The site on this ThiF family adenylyltransferase from the Terrabacteria group poses a mixed chemical problem. Its helices and loops intersperse prolines and aliphatic side chains with charged, mostly acidic residues, so a binder must cover nonpolar surface while leaving nearby charges paired or solvated.

Target sequence: MTITPIRVIDPEKTRLVLIGVGGTGGYVLQQVARLLYSLKEQGRRIPSVLLCDGDVVKQKNLLRQYFLEQDVGRKKAEVLAERYSRAYGIDIAAYPEYLTAETNLKEIGVEDGSIVVGAVDNGSTRRLLHEKLHQWRHIVYVDCGNSAVTVPNDPNHIDRYQLAAIKNSGWEGQVVVGVRANGRDVLPFPGEVFPDLIEPDQLPTEVSCGEVVVSNPQRLFTNLMAATTALLYLHTLLVDGTILHHRTFFEARKGWMRSEPAIEQMLEVRV

Starting nanobody: DVQLQASGGGSVQAGGSLRLSCVASQNIDNFYVMGWYRQVPGSQRERVALIGKYGTKYAGSVEGRFTISRDNAKNSIYLQMNNLKPEDSAVYYCRALTKDDYWGQGTQVTVSS

Co-folded model of the target and the binder:
Amino acid sequence: MTITPIRVIDPEKTRLVLIGVGGTGGYVLQQVARLLYSLKEQGRRIPSVLLCDGDVVKQKNLLRQYFLEQDVGRKKAEVLAERYSRAYGIDIAAYPEYLTAETNLKEIGVEDGSIVVGAVDNGSTRRLLHEKLHQWRHIVYVDCGNSAVTVPNDPNHIDRYQLAAIKNSGWEGQVVVGVRANGRDVLPFPGEVFPDLIEPDQLPTEVSCGEVVVSNPQRLFTNLMAATTALLYLHTLLVDGTILHHRTFFEARKGWMRSEPAIEQMLEVRV
Amino acid sequence: DVQLQASGGGSVQAGGSLRLSCVASQNIDNFYVMGWYRQVPGSQRERVALIGKYGTKYAGSVEGRFTISRDNAKNSIYLQMNNLKPEDSAVYYCRALTKDDYWGQGTQVTVSS
């Protein structure tokens, strides 16, 4: 099957915005910063980069995220913006706050024609991004997501079937791209195709007390696969201004990856 | 404020079928996501099926047996449940995700062996 690139941005006039610089986003930035450095050394005009993340570095982050002991207590976005700006001489700024319903993306530096990478681990933030980014006439939205480890309801009473569920979960992920151009949906946003991506993280129950949605951790290797898979999209966007694929699925433990080509036919039902 | 009215539950023997309906009090054309969840007493609600603008998502345990659909003219979504099993017995809730998150009252499904 022949894959036809779709030109979606001018790579010399775009801006790169990365939402979330934790487990997946930190590794996306690492790889993108190196790519941007290479392009700069070739004489290319490269985009500025904006990092958005309200989290601080904690001791536990050192196990699975690209941070150092000296970073503990500092804002993740500021640490990484400073580190990669200095290391590569590229323009990286930080917005070290969480996105909220009140956040004005234009005021923090998102521009028409930007590439926005969502490397967040929750549906509520994805829904917020979908809502805010739909207002732009020209935007490329790359969503990076991976499955979490299944955790038991009672961590003190885990049977062998629950142990198997824990061991077999948290290995899958995907990257999905949405594109708006000239105020039209060229490729639908990720949550419009995969509605579970924007499902809220916590479901209401009839049990009022003691009910807690257990935080579901993500595996390091699955985060690394997600970041590398995002590079599949960011490479052609930053080099050529094109996309080749609409979505890519992977299973990190089994070692497979499968991409689906970008076809404007997904939008012809609407226009 | 959106109100959701779920109906169509009942008792059926294993292997049977039921069709759930959820009617919204407002036009659903611009709803981000609608869907069906289920809950047995003492457990958390679990996703059964979601429907967005261009796609659907099913829980693995119901895929191939259940079909979610929407009819914007009737402000409704439906869940066609085929080849029902005793483990499908639960209260089924419909949900609408707009700018806010709305839930219906639920409808009981009981599958006997």
């Amino acid at each position: 099957m022949t894959i036809t690139p779709i030109r979606v941005i001018d790579p010399e006039k775009t801006r790169l915005v990365l939402i979330g610089v934790g487990g997946t986003g930190g590794y996306v930035l690492q790889q993108v910063a190196r790519l941007l450095y290479s392009l700069k050394e070739q004489g290319r005009r490269i985009p500025s980069v904006l990092l958005c993340d309200g989290d601080v570095v904690k001791q536990k982050n050192l196990l699975r995220q690209y941070f150092l002991e000296q970073d503990v207590g500092r804002k993740k976005a500021e640490v990484l913006a400073e580190r990669y700006s200095r290391a590569y001489g590229i323009d990286i700024a930080a917005y070290p706050e969480y996105l909220t319903a009140e956040t004005n993306l234009k005021e923090i530096g998102v521009e028409d024609g930007s590439i926005v990478v969502g490397a967040v681990d929750n549906g509520s933030t994805r829904r917020l991004l979908h809502e805010k980014l739909h207002q732009w006439r020209h935007i490329v939205y790359v969503d990076c997501g991976n499955s979490a480890v299944t955790v038991p309801n009672d961590p003190n009473h885990i049977d062998r079937y629950q142990l198997a569920a824990i061991k077999n979960s948290g290995w899958e992920g995907q990257v999905v791209v949405g594109v708006r151009a000239n105020g039209r949906d060229v490729l639908p946003f990720p949550g419009e195709v995969f509605p579970d991506l924007i499902e809220p993280d916590q479901l209401p129950t009839e049990v009022s007390c003691g009910e807690v949605v257990v935080s579901n951790p993500q595996r390091l290797f699955t985060n690394l696969m997600a970041a590398t898979t995002a590079l599949l999209y960011l490479h052609t966007l930053l080099v050529d201004g094109t996309i080749l694929h609409h979505r890519t699925f992977f299973e990190a433990r089994k070692g497979w990856m499968r991409s689906e080509p970008a076809i404007e036919q997904m939008l012809e039902v609407r226009v | 404020d959106v109100q959701l009215q779920a109906s169509g539950g009942g008792s059926v023997q294993a292997g049977g079928s039921l069709r759930l309906s959820c009617v919204a009090s407002q036009n659903i054309d611009n709803f981000y996501v609608m869907g069906w969840y289920r809950q047995v007493p003492g457990s958390q609600r679990e996703r059964v099926a979601l429907i967005g603008k261009y796609g659907t998502k099913y829980a693995g345990s119901v895929e191939g047996r259940f079909t979610i659909s929407r009819d914007n003219a009737k402000n409704s979504i439906y869940l066609q449940m085929n080849n029902l099993k005793p483990e499908d017995s639960a209260v089924y809730y419909c949900r609408a995700l707009t700018k806010d998150d709305y839930w219906g009252q639920g409808t009981q499904v009981t599958v006997s062996s």

Residues are numbered sequentially along each chain, without an antibody numbering scheme. All structures and binding changes come from computation, not experiment. Each mutant derives from the parent, the best nanobody so far.

## Mutant 1: G55K

G55 in CDR2 shares a backbone hydrogen bond with target E192. Our model suggests that G55K severely hinders recognition of the target. No reliable pose emerges, perhaps because this backbone contact requires a conformation that suits glycine.

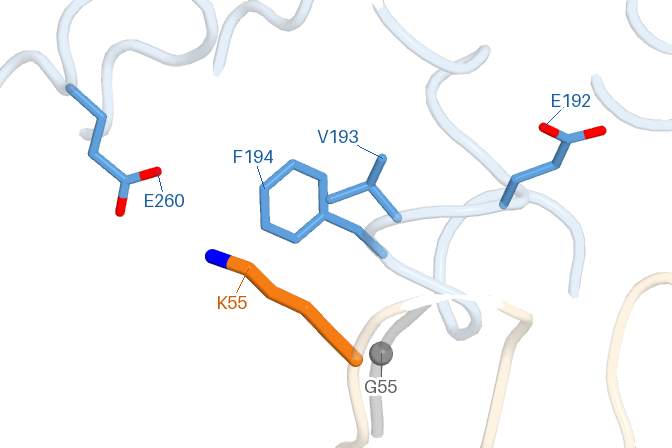
G55K near target E192, V193, F194 and E260, with the old side chain gray, the new one orange and target residues blue. Each close-up shows one of several predicted models, with close polar atoms joined by dashes; only those that persist from model to model count as bonds in the text.

## Mutant 2: V33F

V33 in CDR1 rests against target P195 and I198. Predicted affinity after V33F improves, and this mutant becomes the parent. F33 keeps both contacts and reaches target E199, suggesting that the larger nonpolar side chain covers this patch more fully.

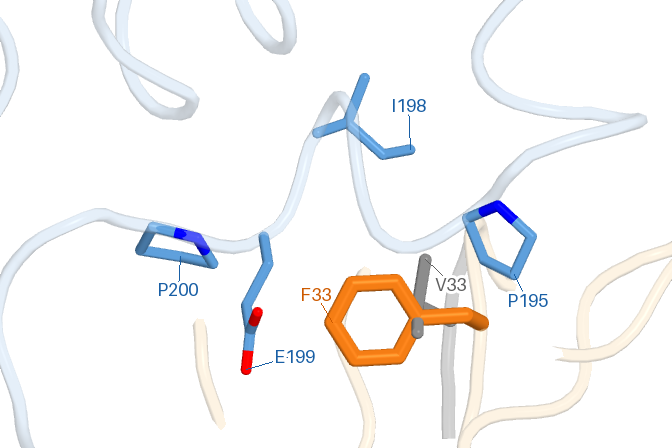
V33F beside target P195, I198, E199 and P200.

## Mutant 3: Y32A/Y54M

Y32 in CDR1 contacts target H130, E131 and I198. Y54 in CDR2 meets target P188, E192 and V193, with a backbone hydrogen bond to E192. With Y32A/Y54M, the nanobody is predicted to bind far more loosely than the parent, and its placement is uncertain. Lost aromatic packing is a plausible cause, although neither mutation is tested alone.

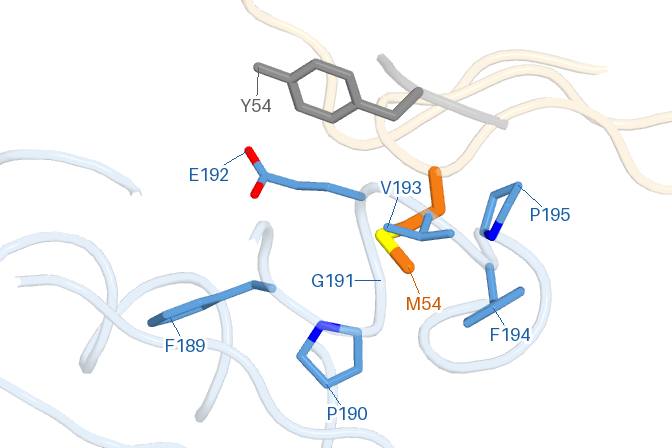
Y54M, superimposed on the parent's pose, near target F189 through P195.

## Mutant 4: D101W

D101 in CDR3 only grazes target P200. Modelling suggests that, upon D101W, the binder loses much of its affinity. No dependable complex is obtained; the bulky indole may crowd the interface or disturb CDR3.

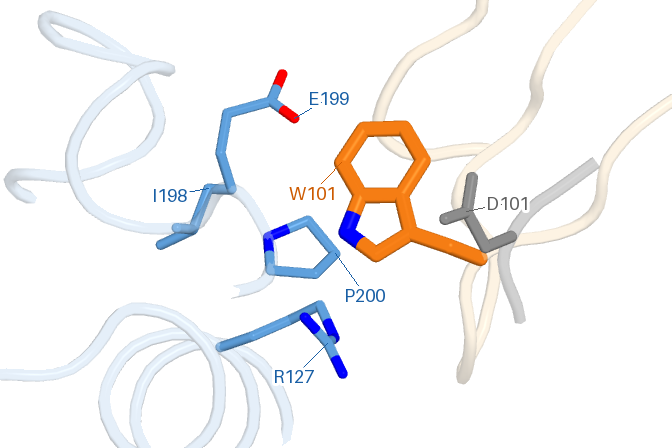
D101W with target R127, I198, E199 and P200.

## Mutant 5: K57F

K57 in CDR2 lies against target D196. Modelled with the target, K57F appears to be a weaker binder. F57 still touches D196, and binder G55 regains its backbone hydrogen bond to target E192. Lysine probably complements the acidic D196 better than a phenyl ring does.

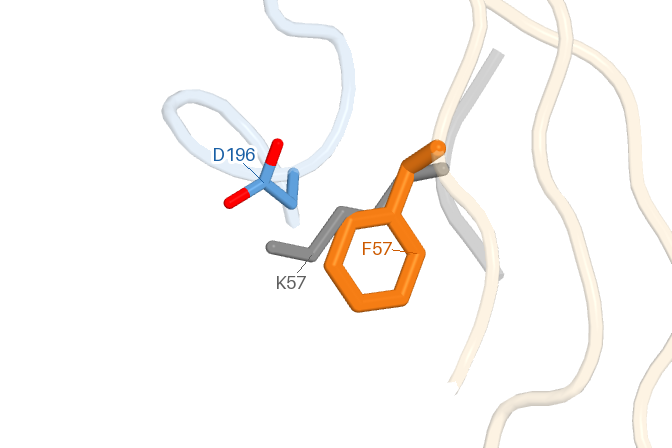
K57F beside target D196.

## Mutant 6: F33W/K99E

F33 covers target P195, I198 and E199, while K99 in CDR3 brushes target R127 and E131. The F33W/K99E mutant is expected to bind less strongly.

The pose shifts: W33 hydrogen-bonds to the target G191 backbone and contacts E192, V193 and P195, while binder E99 meets target E131. Gains elsewhere include a salt bridge from binder R47 to target D196. However, binder Y37 and L50 lose packing against target E199 and D196, respectively, and Y54 loses its backbone hydrogen bond. An oversized indole, repulsion between the glutamates, or both could be responsible.

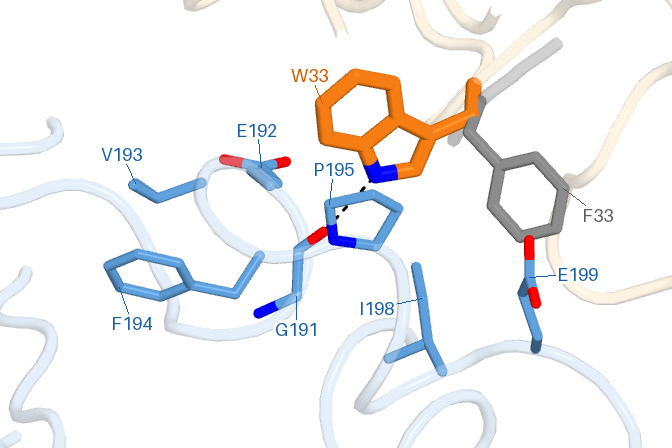
F33W with target G191 through P195, I198 and E199.

## Mutant 7: R95K

R95 in CDR3 sits against target P200. Our model suggests that R95K greatly impairs recognition, leaving no well-defined pose. Since the charge is conserved, arginine's reach or flat guanidinium group may be what matters.

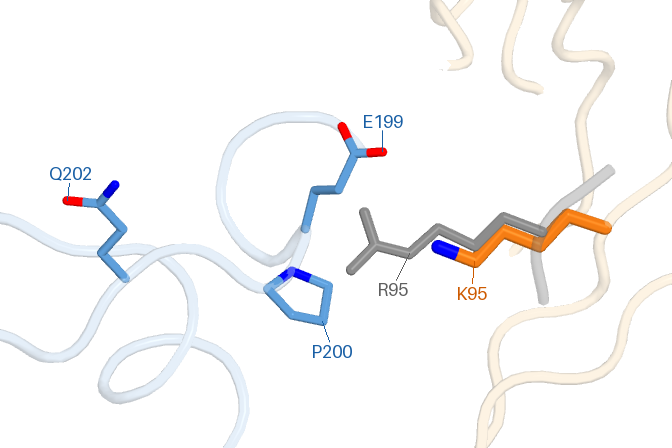
R95K near target E199, P200 and Q202.

## Mutant 8: F33Y/K99G

The parent's F33 contacts target P195, I198 and E199, and its K99 lightly touches target R127 and E131. Computed affinity after F33Y/K99G is sharply reduced, and the binder cannot be placed reliably. The added hydroxyl may be costly to bury, or glycine may loosen CDR3; the effects cannot be separated.

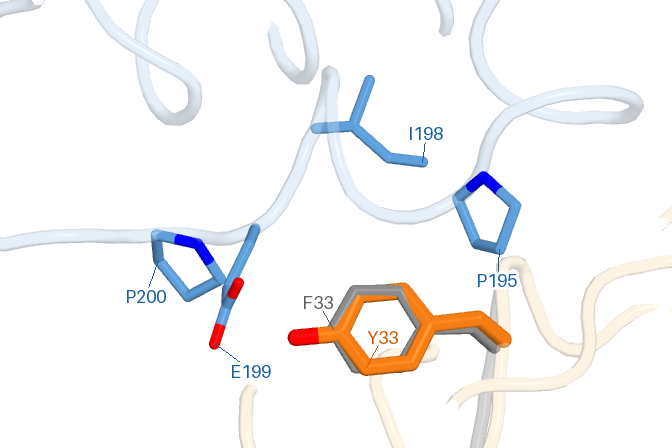
F33Y beside target P195, I198, E199 and P200.

## Mutant 9: D100E

D100 in CDR3 makes marginal contact with target R127. D100E yields a binder predicted to be about as tight as the parent, which remains V33F. E100 has no persistent target contact, suggesting that this position contributes little directly.

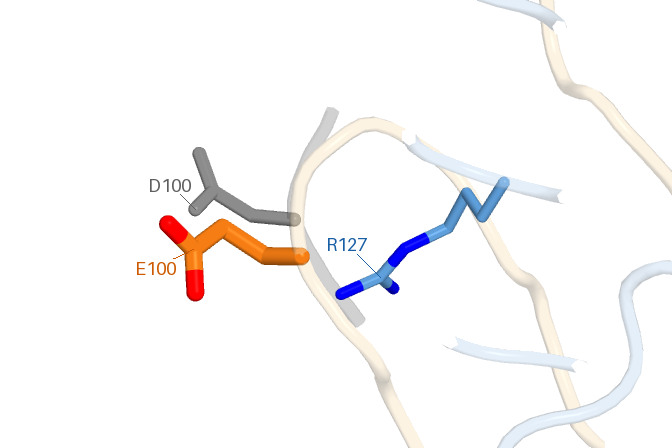
D100E near target R127.

## Mutant 10: F33L/K99R

The substitutions again fall on F33, over target P195, I198 and E199, and on K99, at the fringe of target R127 and E131. Modelling suggests that the binder gains affinity upon F33L/K99R, and both mutations are carried forward.

L33 keeps the same partners, and R99 forms a salt bridge with E131. Binder L50 gains contact with target E199, K53 meets target E192, and G55 recovers its backbone hydrogen bond, while Y32 leaves target H130 and I198. The new charge pair and leucine's fit may both help, but neither is isolated.

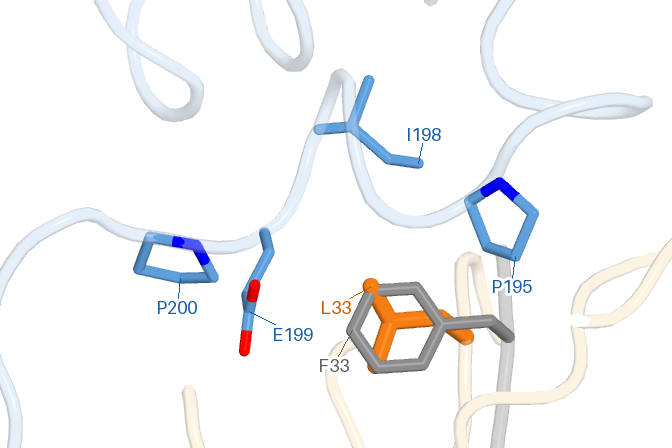
F33L beside target P195, I198, E199 and P200.

## Mutant 11: L50N

L50 in CDR2 spans target P195, D196 and E199. In the modelled complex, L50N seems a much weaker binder and has no trustworthy pose. A polar amide is probably a poor substitute for leucine against the proline ring.

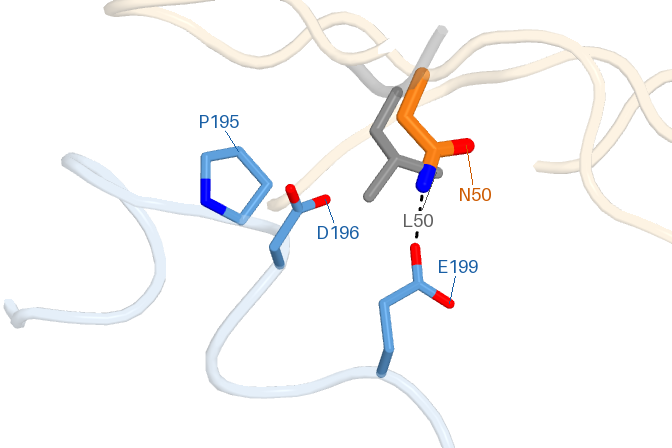
L50N with target P195, D196 and E199.

## Mutant 12: D101N

Binder D101 still only skims target P200. The D101N mutant is expected to bind about as strongly as the parent and is not retained. N101 makes no lasting target contact. The charge thus seems dispensable, pointing to bulk as the likelier problem with D101W.

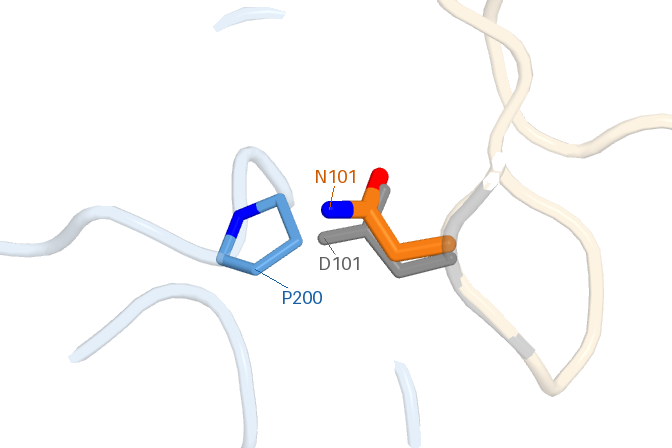
D101N near target P200.

## Mutant 13: L33E/R99G

L33 contacts target P195, I198 and E199, and R99 pairs with target E131. Our model suggests that L33E/R99G strongly hinders recognition, with no credible pose. The pair puts a carboxylate by a nonpolar patch flanked by acids and removes the salt bridge; either could be damaging.

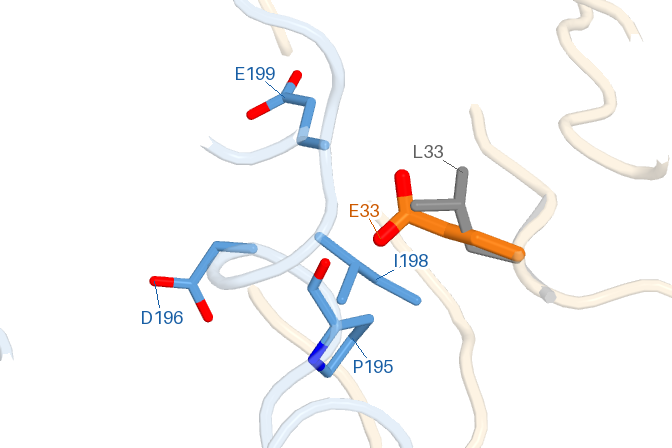
L33E, superimposed on the parent's pose, with target P195, D196, I198 and E199.

## Mutant 14: G52A

G52 in CDR2 scarcely reaches target E192 and P195. Predicted affinity after G52A is improved, making this mutant the parent. A52 packs against both residues, although binder L33 loses contact with target E199. The methyl group likely fills a small gap.

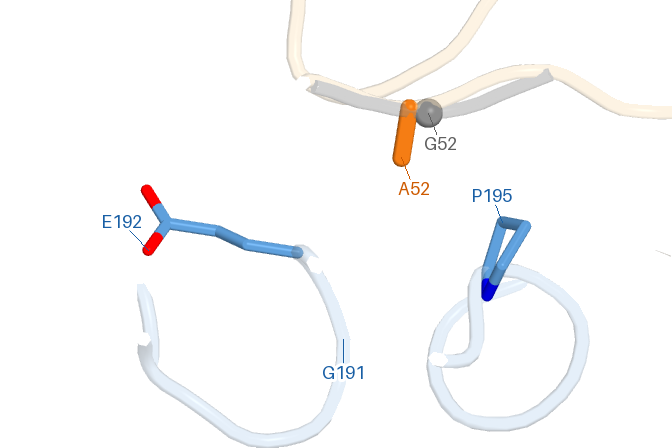
G52A beside target G191, E192 and P195.

## Mutant 15: L97V

L97 in CDR3 contacts target R127 and P200. With L97V, the nanobody is predicted to bind about as tightly as the parent, which is kept. V97 retains both contacts, so the shorter aliphatic side chain apparently suffices.

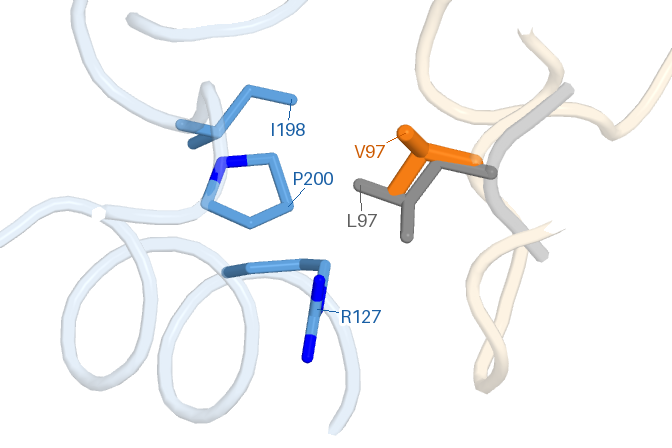
L97V with target R127, I198 and P200.

## Mutant 16: L33T/L50W

L33 rests on target P195 and I198, and L50 on target P195, D196 and E199. Modelling suggests that, upon L33T/L50W, the binder suffers a large loss of affinity. Its pose is unresolved. Threonine may supply too little nonpolar surface, or tryptophan too much bulk, around the shared proline.

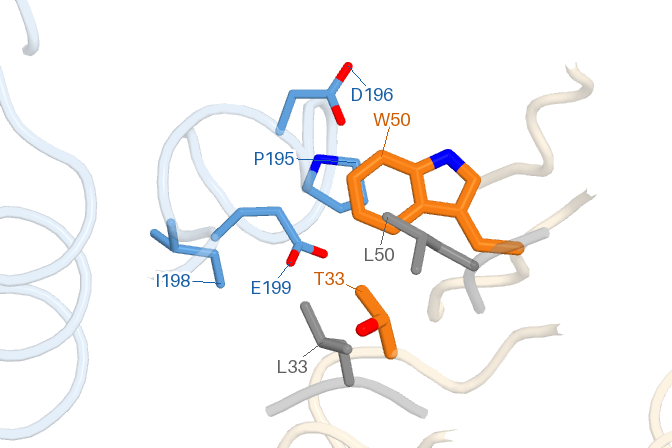
L33T/L50W with target P195, D196, I198 and E199.

## Final design and site preferences

The best design carries V33L/G52A/K99R and is predicted to bind far better than the starting nanobody, with a confidently modelled interface.

Final sequence: DVQLQASGGGSVQAGGSLRLSCVASQNIDNFYLMGWYRQVPGSQRERVALIAKYGTKYAGSVEGRFTISRDNAKNSIYLQMNNLKPEDSAVYYCRALTRDDYWGQGTQVTVSS

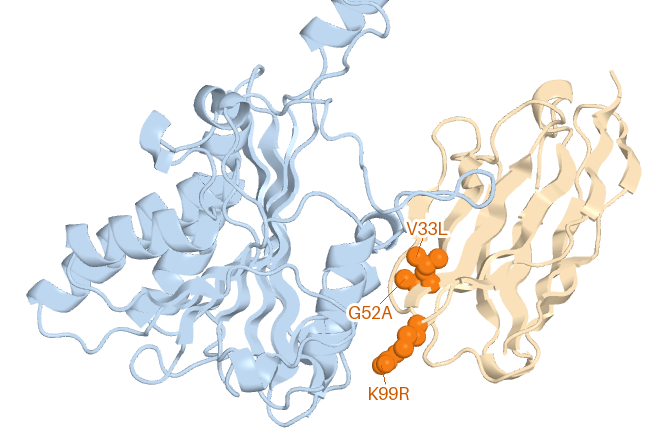
The final complex, with the target pale blue, the binder pale orange and the V33L/G52A/K99R side chains as orange spheres.

The predictions favor closely fitted nonpolar side chains around target P195: leucine at binder positions 33 and 50, and alanine at 52. They also favor basic residues facing the surrounding acids, with binder R99 at target E131 and K57 at target D196. Binder R95 and an aliphatic residue at 97 cover target P200, while G55 and the Y32/Y54 pair appear worth preserving. Framework contacts, untested by mutation, complete the modelled interface: binder Y37 and R47 engage target E199, and binder W103 covers target L203 and P204.

Conservative changes at binder positions 97, 100 and 101 appear tolerated. The predictions disfavor asparagine at 50, lysine at 55 or 95, phenylalanine at 57 and tryptophan at 101. Less directly, the double mutants argue against polar or oversized residues at 33, tryptophan at 50, and glutamate or glycine at 99.